The target is an AdoMet_MTases domain containing protein from an uncultured Caudovirales phage: MSNSGLTLNLGSGKDRRDDCINADIRSDVGADWVIDISKLKWGEVVKMGEQYVSIKPGVFERIIAFDVLEHIPDLVKAMTNCRDMLALGGEMHIVVPYELSLGAWQDPTHVRAFNENSWVYYCAWHWYLGWLGTRFEMTHLDFRLSEYGKTLELEEDELLRTPRAVDSMYVVLRKIPV

The starting design is a 78-residue minibinder: MSLDNLTPEQKQRMVDELKAAIRKRAEEDGEISQEEADASIAELEAFAASGEAQDSRKLVDYLLEMWRQVVFKIRIRR

Co-folded model of the target and the binder:
């Protein structure tokens, strides 16, 4: 109990959260931790309110990555660092634009899009990434409809195949031993 | 390594991993019935034994579609 669950809010920007370490690559958004997470160096000390937290393997029980992964050029390195920062059994909660949404492609700072298969490489196919000790398992996957998608009376699979019907994907990945 | 040049051992591993995931959905999660899991595994085994599965890209595409359709529980919030 001495280390209560710490949460990292990655790519916090305007979405600062209480009781989290709020991290962003931009130095002018008031983040607790200004960092390019794909270039993590262990041992940095970050101030969260009145507390000081040393960033070491396993320090977080949860990472929130809402609307951030689509901006990261070296995604595999970022995901590897996130995995290593999580305690075993810890969770990464992800929101990204869905590949068929307007949001996936309109922002010029996006460098990739995602679909439901994007996560298997961090889970069952972890060996492809050279992940030999720990990996993720997916514990949750859902999709949020666009306003347009809400007007459609289509089945789930057909909605996913319909351009602009689905805005975003919500994924939870849990850290487990290989 | 490349998903375009899988060894037979790697191909078998990918097939076995998907079988295990399908069984977990039926046995642990209750999200599909045992009958559905058995049918999906039989279909996967038939594909894996086919000439098409010798092409690594065709195998990967098939496995990804089965992961999508059978293992992932797709939920859409309206």
């Amino acid at each position: 109990m001495s280390n209560s669950g710490l949460t990292l809010n990655l790519g916090s920007g305007k979405d600062r959260r209480d009781d989290c370490i709020n991290a962003d690559i931009r130095s002018d958004v008031g983040a607790d931790w200004v960092i390019d997470i794909s270039k993590l160096k262990w041992g940095e000390v970050v101030k969260m309110g009145e507390q000081y937290v040393s960033i070491k393997p396993g320090v977080f029980e949860r990472i929130i990555a809402f609307d951030v992964l689509e901006h990261i050029p070296d995604l595999v390195k970022a995901m590897t660092n996130c995995r290593d920062m999580l305690a075993l059994g810890g969770e990464m909660h992800i929101v990204v634009p869905y590949e068929l949404s307007l949001g996936a492609w309109q922002d010029p700072t996006h460098v990739r899009a995602f679909n439901e298969n994007s996560w298997v490489y961090y889970c069952a196919w972890h060996w492809y990434l050279g992940w030999l000790g720990t990996r993720f398992e997916m514990t949750h996957l859902d999709f949020r409809l666009s306003e347009y998608g809400k007007t459609l009376e289509l089945e789930e699979d057909e909605l996913l195949r319909t351009p602009r019907a689905v805005d975003s994907m919500y994924v939870v990945l849990r850290k487990i031993p290989v | 390594m490349s998903l375009d040049n899988l060894t037979p051992e790697q191909k078998q591993r990918m097939v076995d991993e998907l079988k295990a995931a399908i069984r977990k959905r039926a046995e642990e999660d209750g999200e599909i019935s045992q009958e559905e899991a058995d049918a999906s595994i039989a279909e996967l085994e038939a594909f894996a034994a086919s000439g098409e599965a010798q092409d690594s890209r065709k195998l990967v595409d098939y496995l990804l579609e089965m992961w999508r359709q059978v293992v992932f529980k797709i939920r859409i919030r309206r």

Binder helices 1 and 3 rest on an aromatic patch formed by target Tyr121, Trp125, Trp127 and Tyr128. Helix 3 also meets the charged target residues Glu116, Asp157 and Arg161. The binder's tail pairs as a strand with target Phe143 and lays side chains against Leu141, Leu145 and Leu160. Throughout, residues numbered above 100 are the target's, and the rest are the binder's.

All structures and binding outcomes here are computed predictions, not measurements. Each variant is built on, and compared with, the best design so far, called the baseline.

What does L6K+F72Y do? Binder Leu6 only grazes target Trp127, while Phe72, in the loop after helix 3, lies against Glu116, Met138 and Leu141.

Result: The variant scores above the starting design and becomes the baseline. Lys6 rests on target Tyr128, and Tyr72 keeps a ring against Glu116 and Leu141 while hydrogen bonding to Asn117. Tyrosine plausibly suits this partly polar spot, though either substitution could supply the gain.

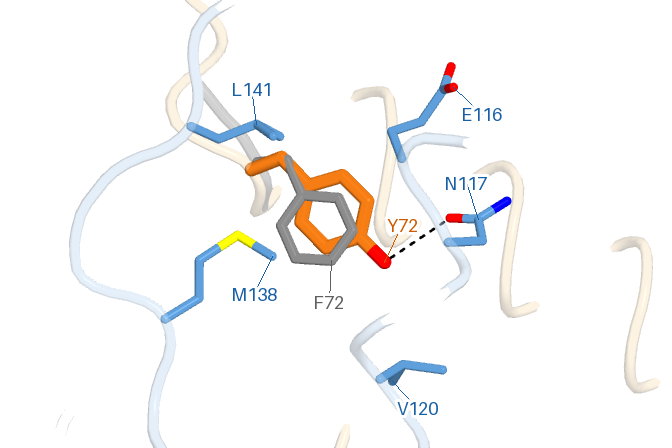
F72Y among target Glu116, Asn117, Met138 and Leu141, with the old side chain gray, the new one orange and target residues blue. The close-ups each come from a single predicted structure, whose polar contacts are dashed; the text counts only contacts that most of the models share.

How does M1E+M14F+R78M fare? Binder Met1 has no lasting contact, Met14 in helix 1 touches target Trp125 and Trp127, and the terminal Arg78 lies on Leu145.

Result: The combination is computed to be strongly unfavorable and is dropped. Phe14 reaches across the aromatic patch and Met78 adds target Lys150, but binder Val60 leaves Trp125, and Tyr72 and Arg75 lose hydrogen bonds. The bulkier ring may disturb its neighbors' fit, so added contacts need not mean a better design.

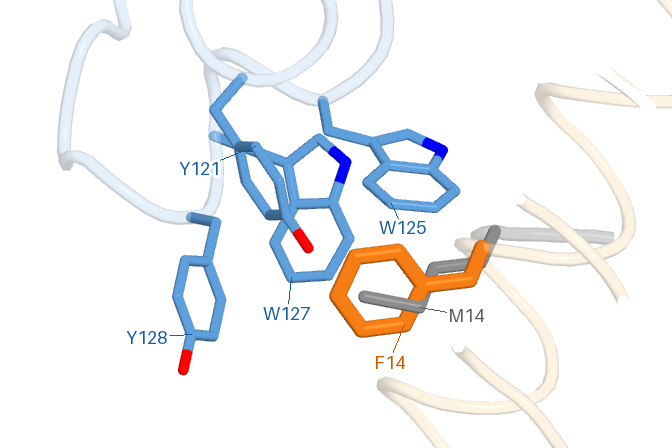
M14F beside target Tyr121, Trp125, Trp127 and Tyr128.

What follows from L64V+R77H? Leu64 in helix 3 touches target Asn117 and Trp125. Arg77, on the binder's strand, lies against Arg144 and forms a salt bridge with Asp142.

Result: This pair scores below the baseline. Val64 keeps the same partners, while His77 retains the backbone pairing but loses the side-chain contacts. The missing salt bridge or looser packing by the smaller valine could be responsible.

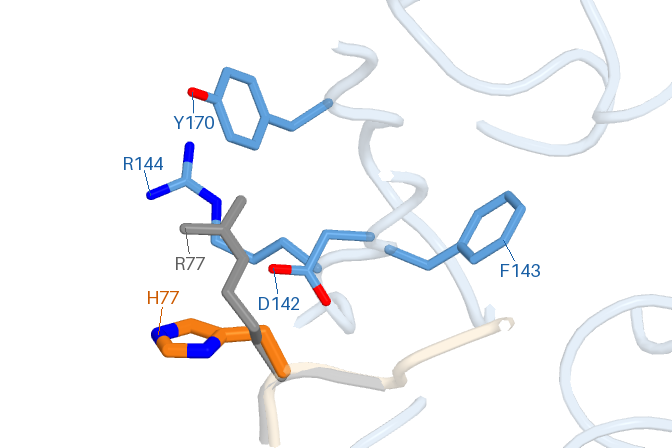
R77H near target Asp142, Phe143 and Arg144.

Does K6E+R13F help or hurt? The binder's loop residue Lys6 rests on target Tyr128, and Arg13 in helix 1 rests on Trp127.

Result: The substitutions are predicted to destabilize the complex. Phe13 still meets Trp127, but Glu6 finds no steady partner, and helix 3 loses some contacts. Glutamate, shorter and negatively charged, is probably a poorer match than lysine for an aromatic ring, although Phe13 may share the blame.

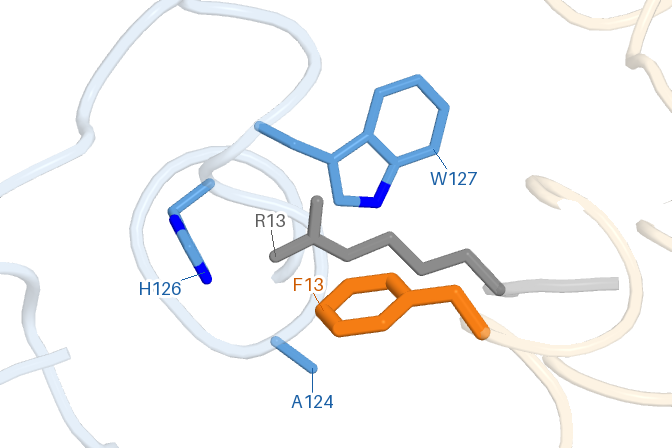
R13F beside target Ala124, His126 and Trp127.

Where does Q69E+Y72R+R77Q land? Gln69 in helix 3 hydrogen bonds to target Asp157, Tyr72 sits among Glu116, Asn117 and Leu141, and Arg77 pairs with Asp142.

Result: It scores far below the baseline. Glu69 loses contact, Arg72 merely brushes Asp157, and Gln77 keeps only backbone bonding to Phe143. Repulsion between Glu69 and Asp157 likely compounds the loss of the ring and the salt bridge.

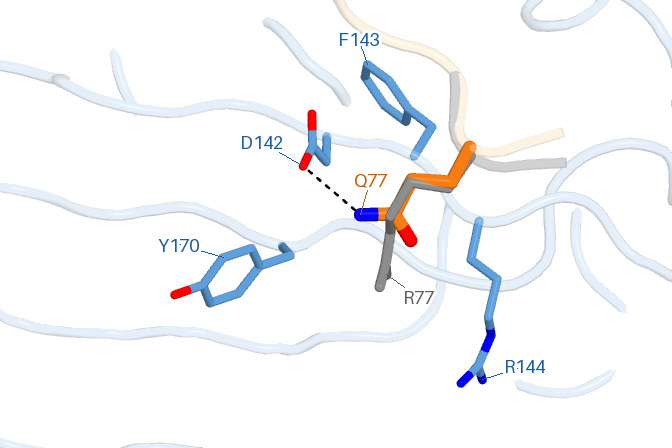
R77Q near target Asp142, Phe143 and Arg144.

What about R13A+R77Q? Binder Arg13 covers part of target Trp127, while Arg77 contacts Asp142 and Arg144.

Result: The change is computed to be unfavorable. Ala13 no longer reaches Trp127, and Gln77 swaps the salt bridge for a hydrogen bond to Asp142, with backbone pairing intact. The milder setback suggests that R77Q alone does not explain the previous variant's large one.

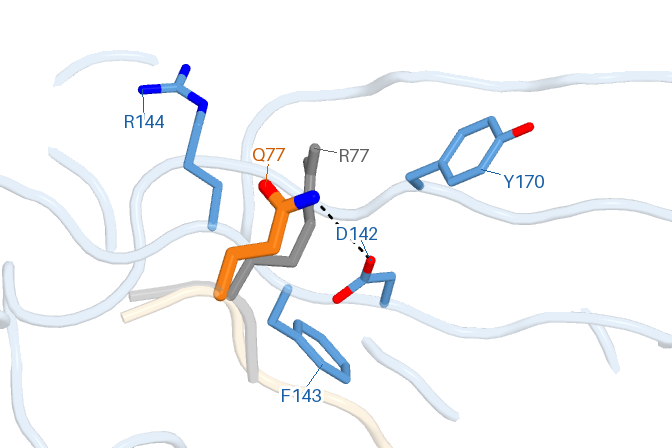
R77Q with target Asp142, Phe143, Arg144 and Tyr170.

How does the complex respond to R13Y+I74D+I76A? Binder Arg13 touches target Trp127. In the tail, Ile74 and Ile76 share Phe143 and Leu160, with Ile74 also on Leu141 and Ile76 on Leu145 and Glu156.

Result: This variant is predicted to destabilize the complex severely. The binder cannot be placed reliably, so there are no new contacts to read. A reasonable inference is that a charged aspartate and a small alanine cannot cover the hydrophobic surface that the isoleucines occupy.

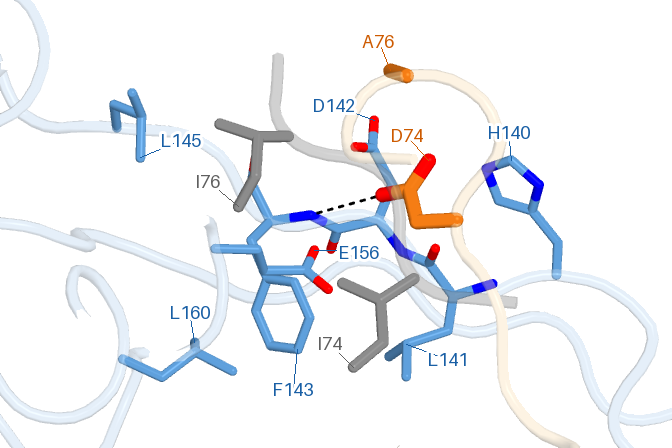
I74D+I76A among target Leu141, Phe143, Leu145 and Leu160.

What happens with Y72N+I74V+I76K? These binder tail positions span the target surface from Glu116 and Asn117 across Leu141 and Phe143 to Leu145 and Leu160.

Result: The variant scores below the baseline. Asn72 bonds to the Glu116 backbone and Lys76 forms a salt bridge with Asp142, but Val74 hardly reaches Leu141. The binder shifts, and its Arg75 loses backbone pairing with Phe143. The new polar contacts apparently do not repay the lost hydrophobic packing.

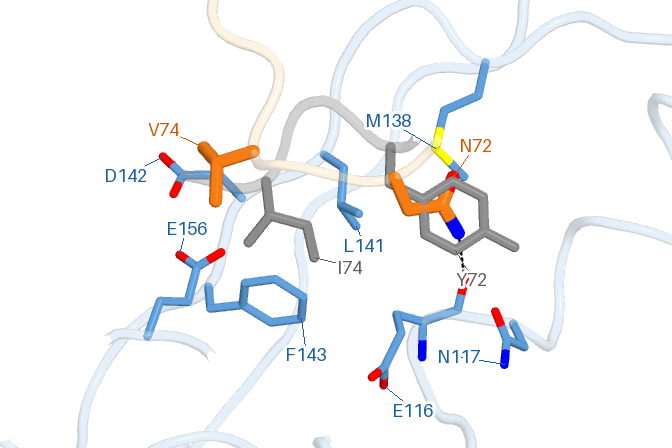
Y72N+I74V near target Glu116, Asn117, Leu141 and Phe143.

Is K6L+L59F+Y72F a gain or a loss? Binder Lys6 touches target Tyr128, Leu59 in helix 3 has no steady partner, and Tyr72 hydrogen bonds to Asn117.

Result: The set is computed to be unfavorable. Neither Leu6 nor Phe59 holds a target contact, and Phe72 packs without the hydrogen bond. This fits the value of the Lys6 and Tyr72 pair without separating their effects.

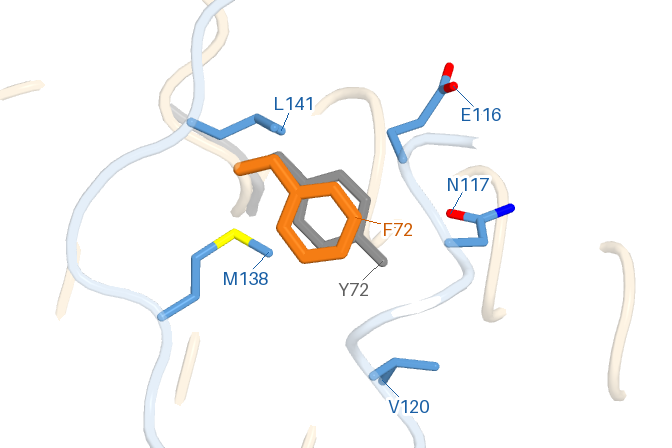
Y72F among target Glu116, Asn117, Met138 and Leu141.

What comes of Q69E+Y72V? Binder Gln69 hydrogen bonds to target Asp157, and Tyr72 contacts Glu116, Asn117 and Leu141.

Result: Together they are predicted to destabilize the complex. Val72 touches Met138 and Leu141 but leaves the polar residues, and Glu69 disengages. Salt bridges from binder Glu65 to Arg161 and from Arg68 to Glu116 also vanish, perhaps because an extra acid unsettles this charged cluster.

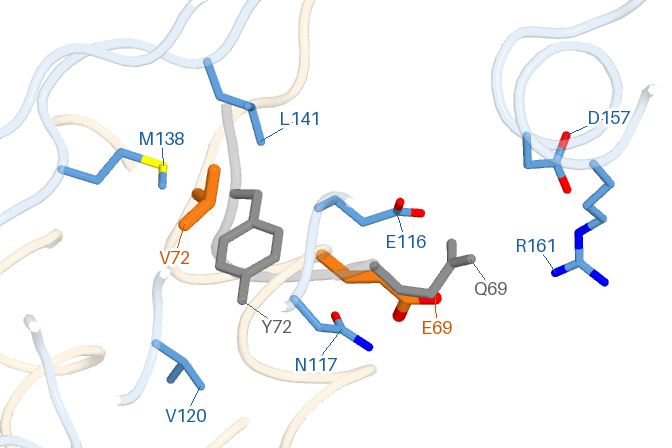
Q69E+Y72V with target Glu116, Asn117, Leu141, Asp157 and Arg161.

How does K6L+K24R+Y72F compare? Binder Lys6 meets target Tyr128, Lys24 in helix 1 forms a salt bridge with Glu137, and Tyr72 bonds to Asn117.

Result: It scores below the baseline. Leu6 and Arg24 make no lasting contact, and Phe72 lacks the hydroxyl for hydrogen bonding. Keeping the charge at position 24 does not preserve its salt bridge here, though the two reversions could explain the outcome by themselves.

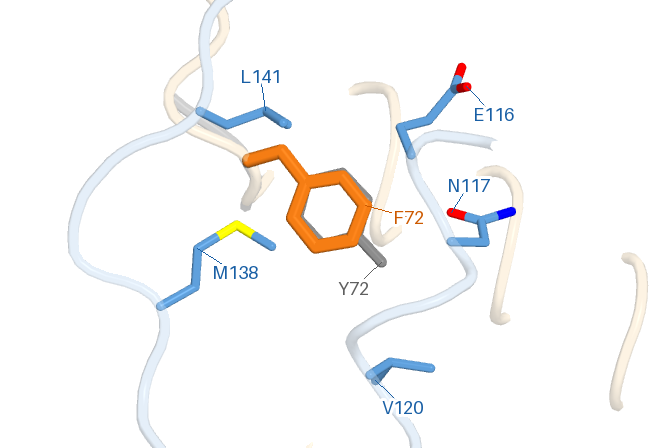
Y72F beside target Glu116, Asn117, Val120 and Leu141.

What is the effect of Q10D+E17T+R77H? In helix 1, Gln10 lies against target Trp127 and Glu17 hydrogen bonds to it. Arg77 makes the strand's salt bridge with Asp142.

Result: The combination is computed to be favorable, and all three substitutions join the baseline. Asp10 now hydrogen bonds to Trp127 and Thr17 to Trp125, while His77 only skims Asp142 and Phe143. Giving each tryptophan a polar partner may account for the gain. The Arg77 salt bridge appears dispensable in this setting, but nothing shows that histidine itself helps.

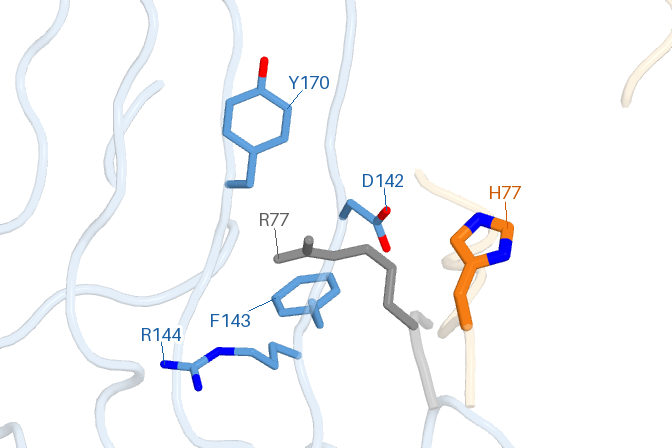
R77H with target Asp142, Phe143, Arg144 and Tyr170.

Which way does Y72D+I74L move the design? Binder Tyr72 lies on target Glu116, Asn117 and Leu141 and bonds to the Glu116 backbone, while Ile74 touches Phe143 and Leu160.

Result: The pair scores below the new baseline. Asp72 loses contact, Leu74 trades Phe143 for Glu116, and binder Arg68 gives up its salt bridges. A short acid near Glu116 is probably a poor replacement for the ring, and leucine's different shape may add to the cost.

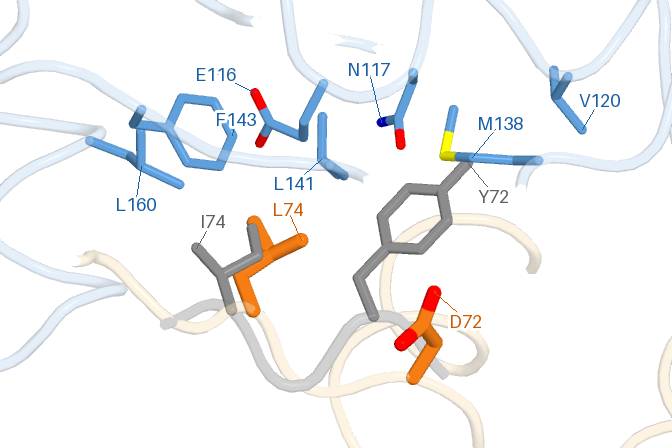
Y72D+I74L among target Glu116, Leu141, Phe143 and Leu160.

What does R13N+I76L bring? Binder Arg13 rests on target Trp127, and Ile76 contacts Phe143, Leu145, Glu156 and Leu159.

Result: This variant is predicted to destabilize the complex. Asn13 still touches Trp127, but Leu76 loses Leu145 and Leu159. Isoleucine branches close to the backbone and generally suits strands, which may matter here, although the effect of Asn13 cannot be separated.

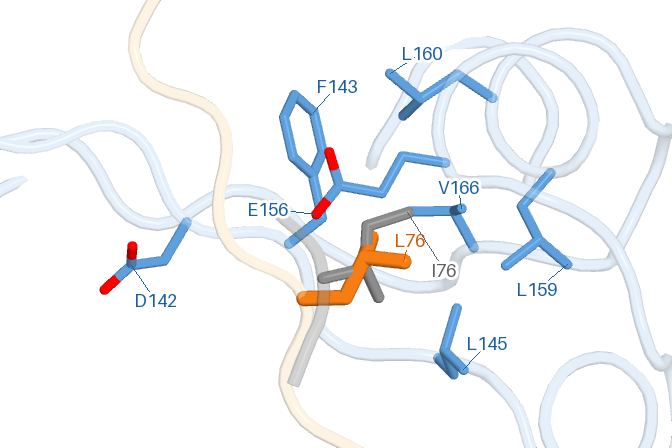
I76L beside target Phe143, Leu145, Glu156 and Leu159.

How does L3V+N5E+E27D turn out? In the binder's opening loop, Leu3 has no steady contact in this baseline and Asn5 just brushes target Tyr128. Glu27 in helix 1 also lacks a partner.

Result: The substitutions are predicted to stabilize the complex and are kept. Val3 grazes Tyr128, while Glu5 and Asp27 hold no target contact, so the contacts do not explain the gain.

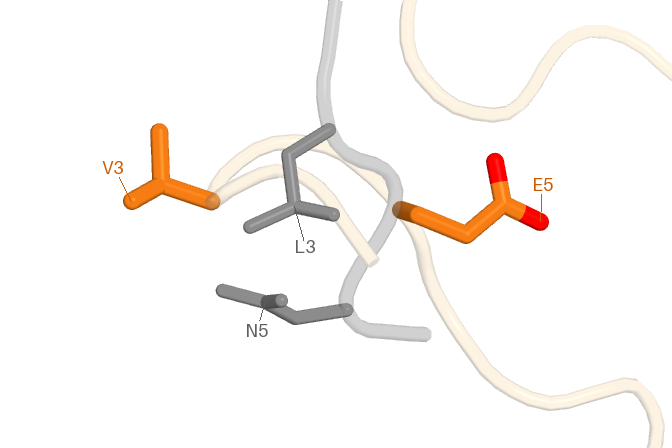
L3V+N5E, with the old binder laid onto the new pose and no target residue close enough to draw.

This variant is the best overall and scores far above the start. It carries L3V+N5E+L6K+Q10D+E17T+E27D+F72Y+R77H, and its interface is predicted with confidence.

Its sequence is: MSVDEKTPEDKQRMVDTLKAAIRKRADEDGEISQEEADASIAELEAFAASGEAQDSRKLVDYLLEMWRQVVYKIRIHR

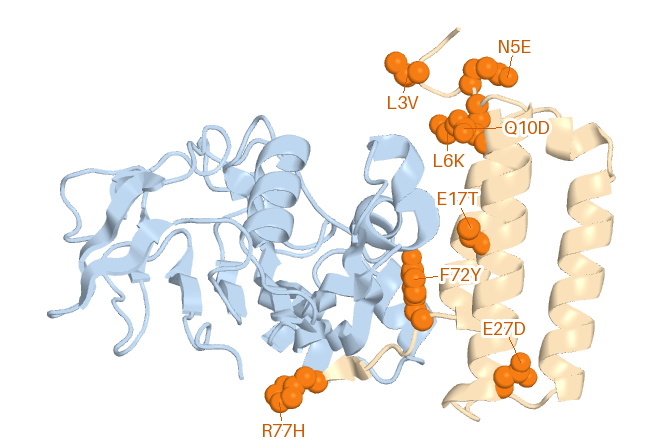
The whole final complex, with the target pale blue, the binder pale orange and side chains that differ from the start as orange spheres.

At the target's aromatic patch, the predictions favor moderate-sized hydrophobic side chains edged by polar ones. Binder Met14, Val60, Leu63 and Leu64 cover Trp125, with Trp67 nearby on Val120 and Ala124. Lys6 and Arg13 lie against Tyr128 and Trp127, and Asp10 and Thr17 hydrogen bond to the tryptophans. The favored designs also complement the target's charges, with Lys24 at Glu137, Glu65 at Arg161, Arg68 at Glu116 and Asp157, and a neutral Gln69 at Asp157.

In the tail, the predictions favor tyrosine at 72, which offers both a ring and a hydrogen bond, and isoleucines at 74 and 76 over the hydrophobic surface around target Phe143. Positions 75 and 77 supply backbone pairing, and 77 need not be arginine. Variants with an acid at 69, no ring at 72, charged or smaller residues at 74 and 76, or phenylalanine at 14 all score below their baselines. Because every substitution comes with others, these are patterns to avoid rather than isolated effects.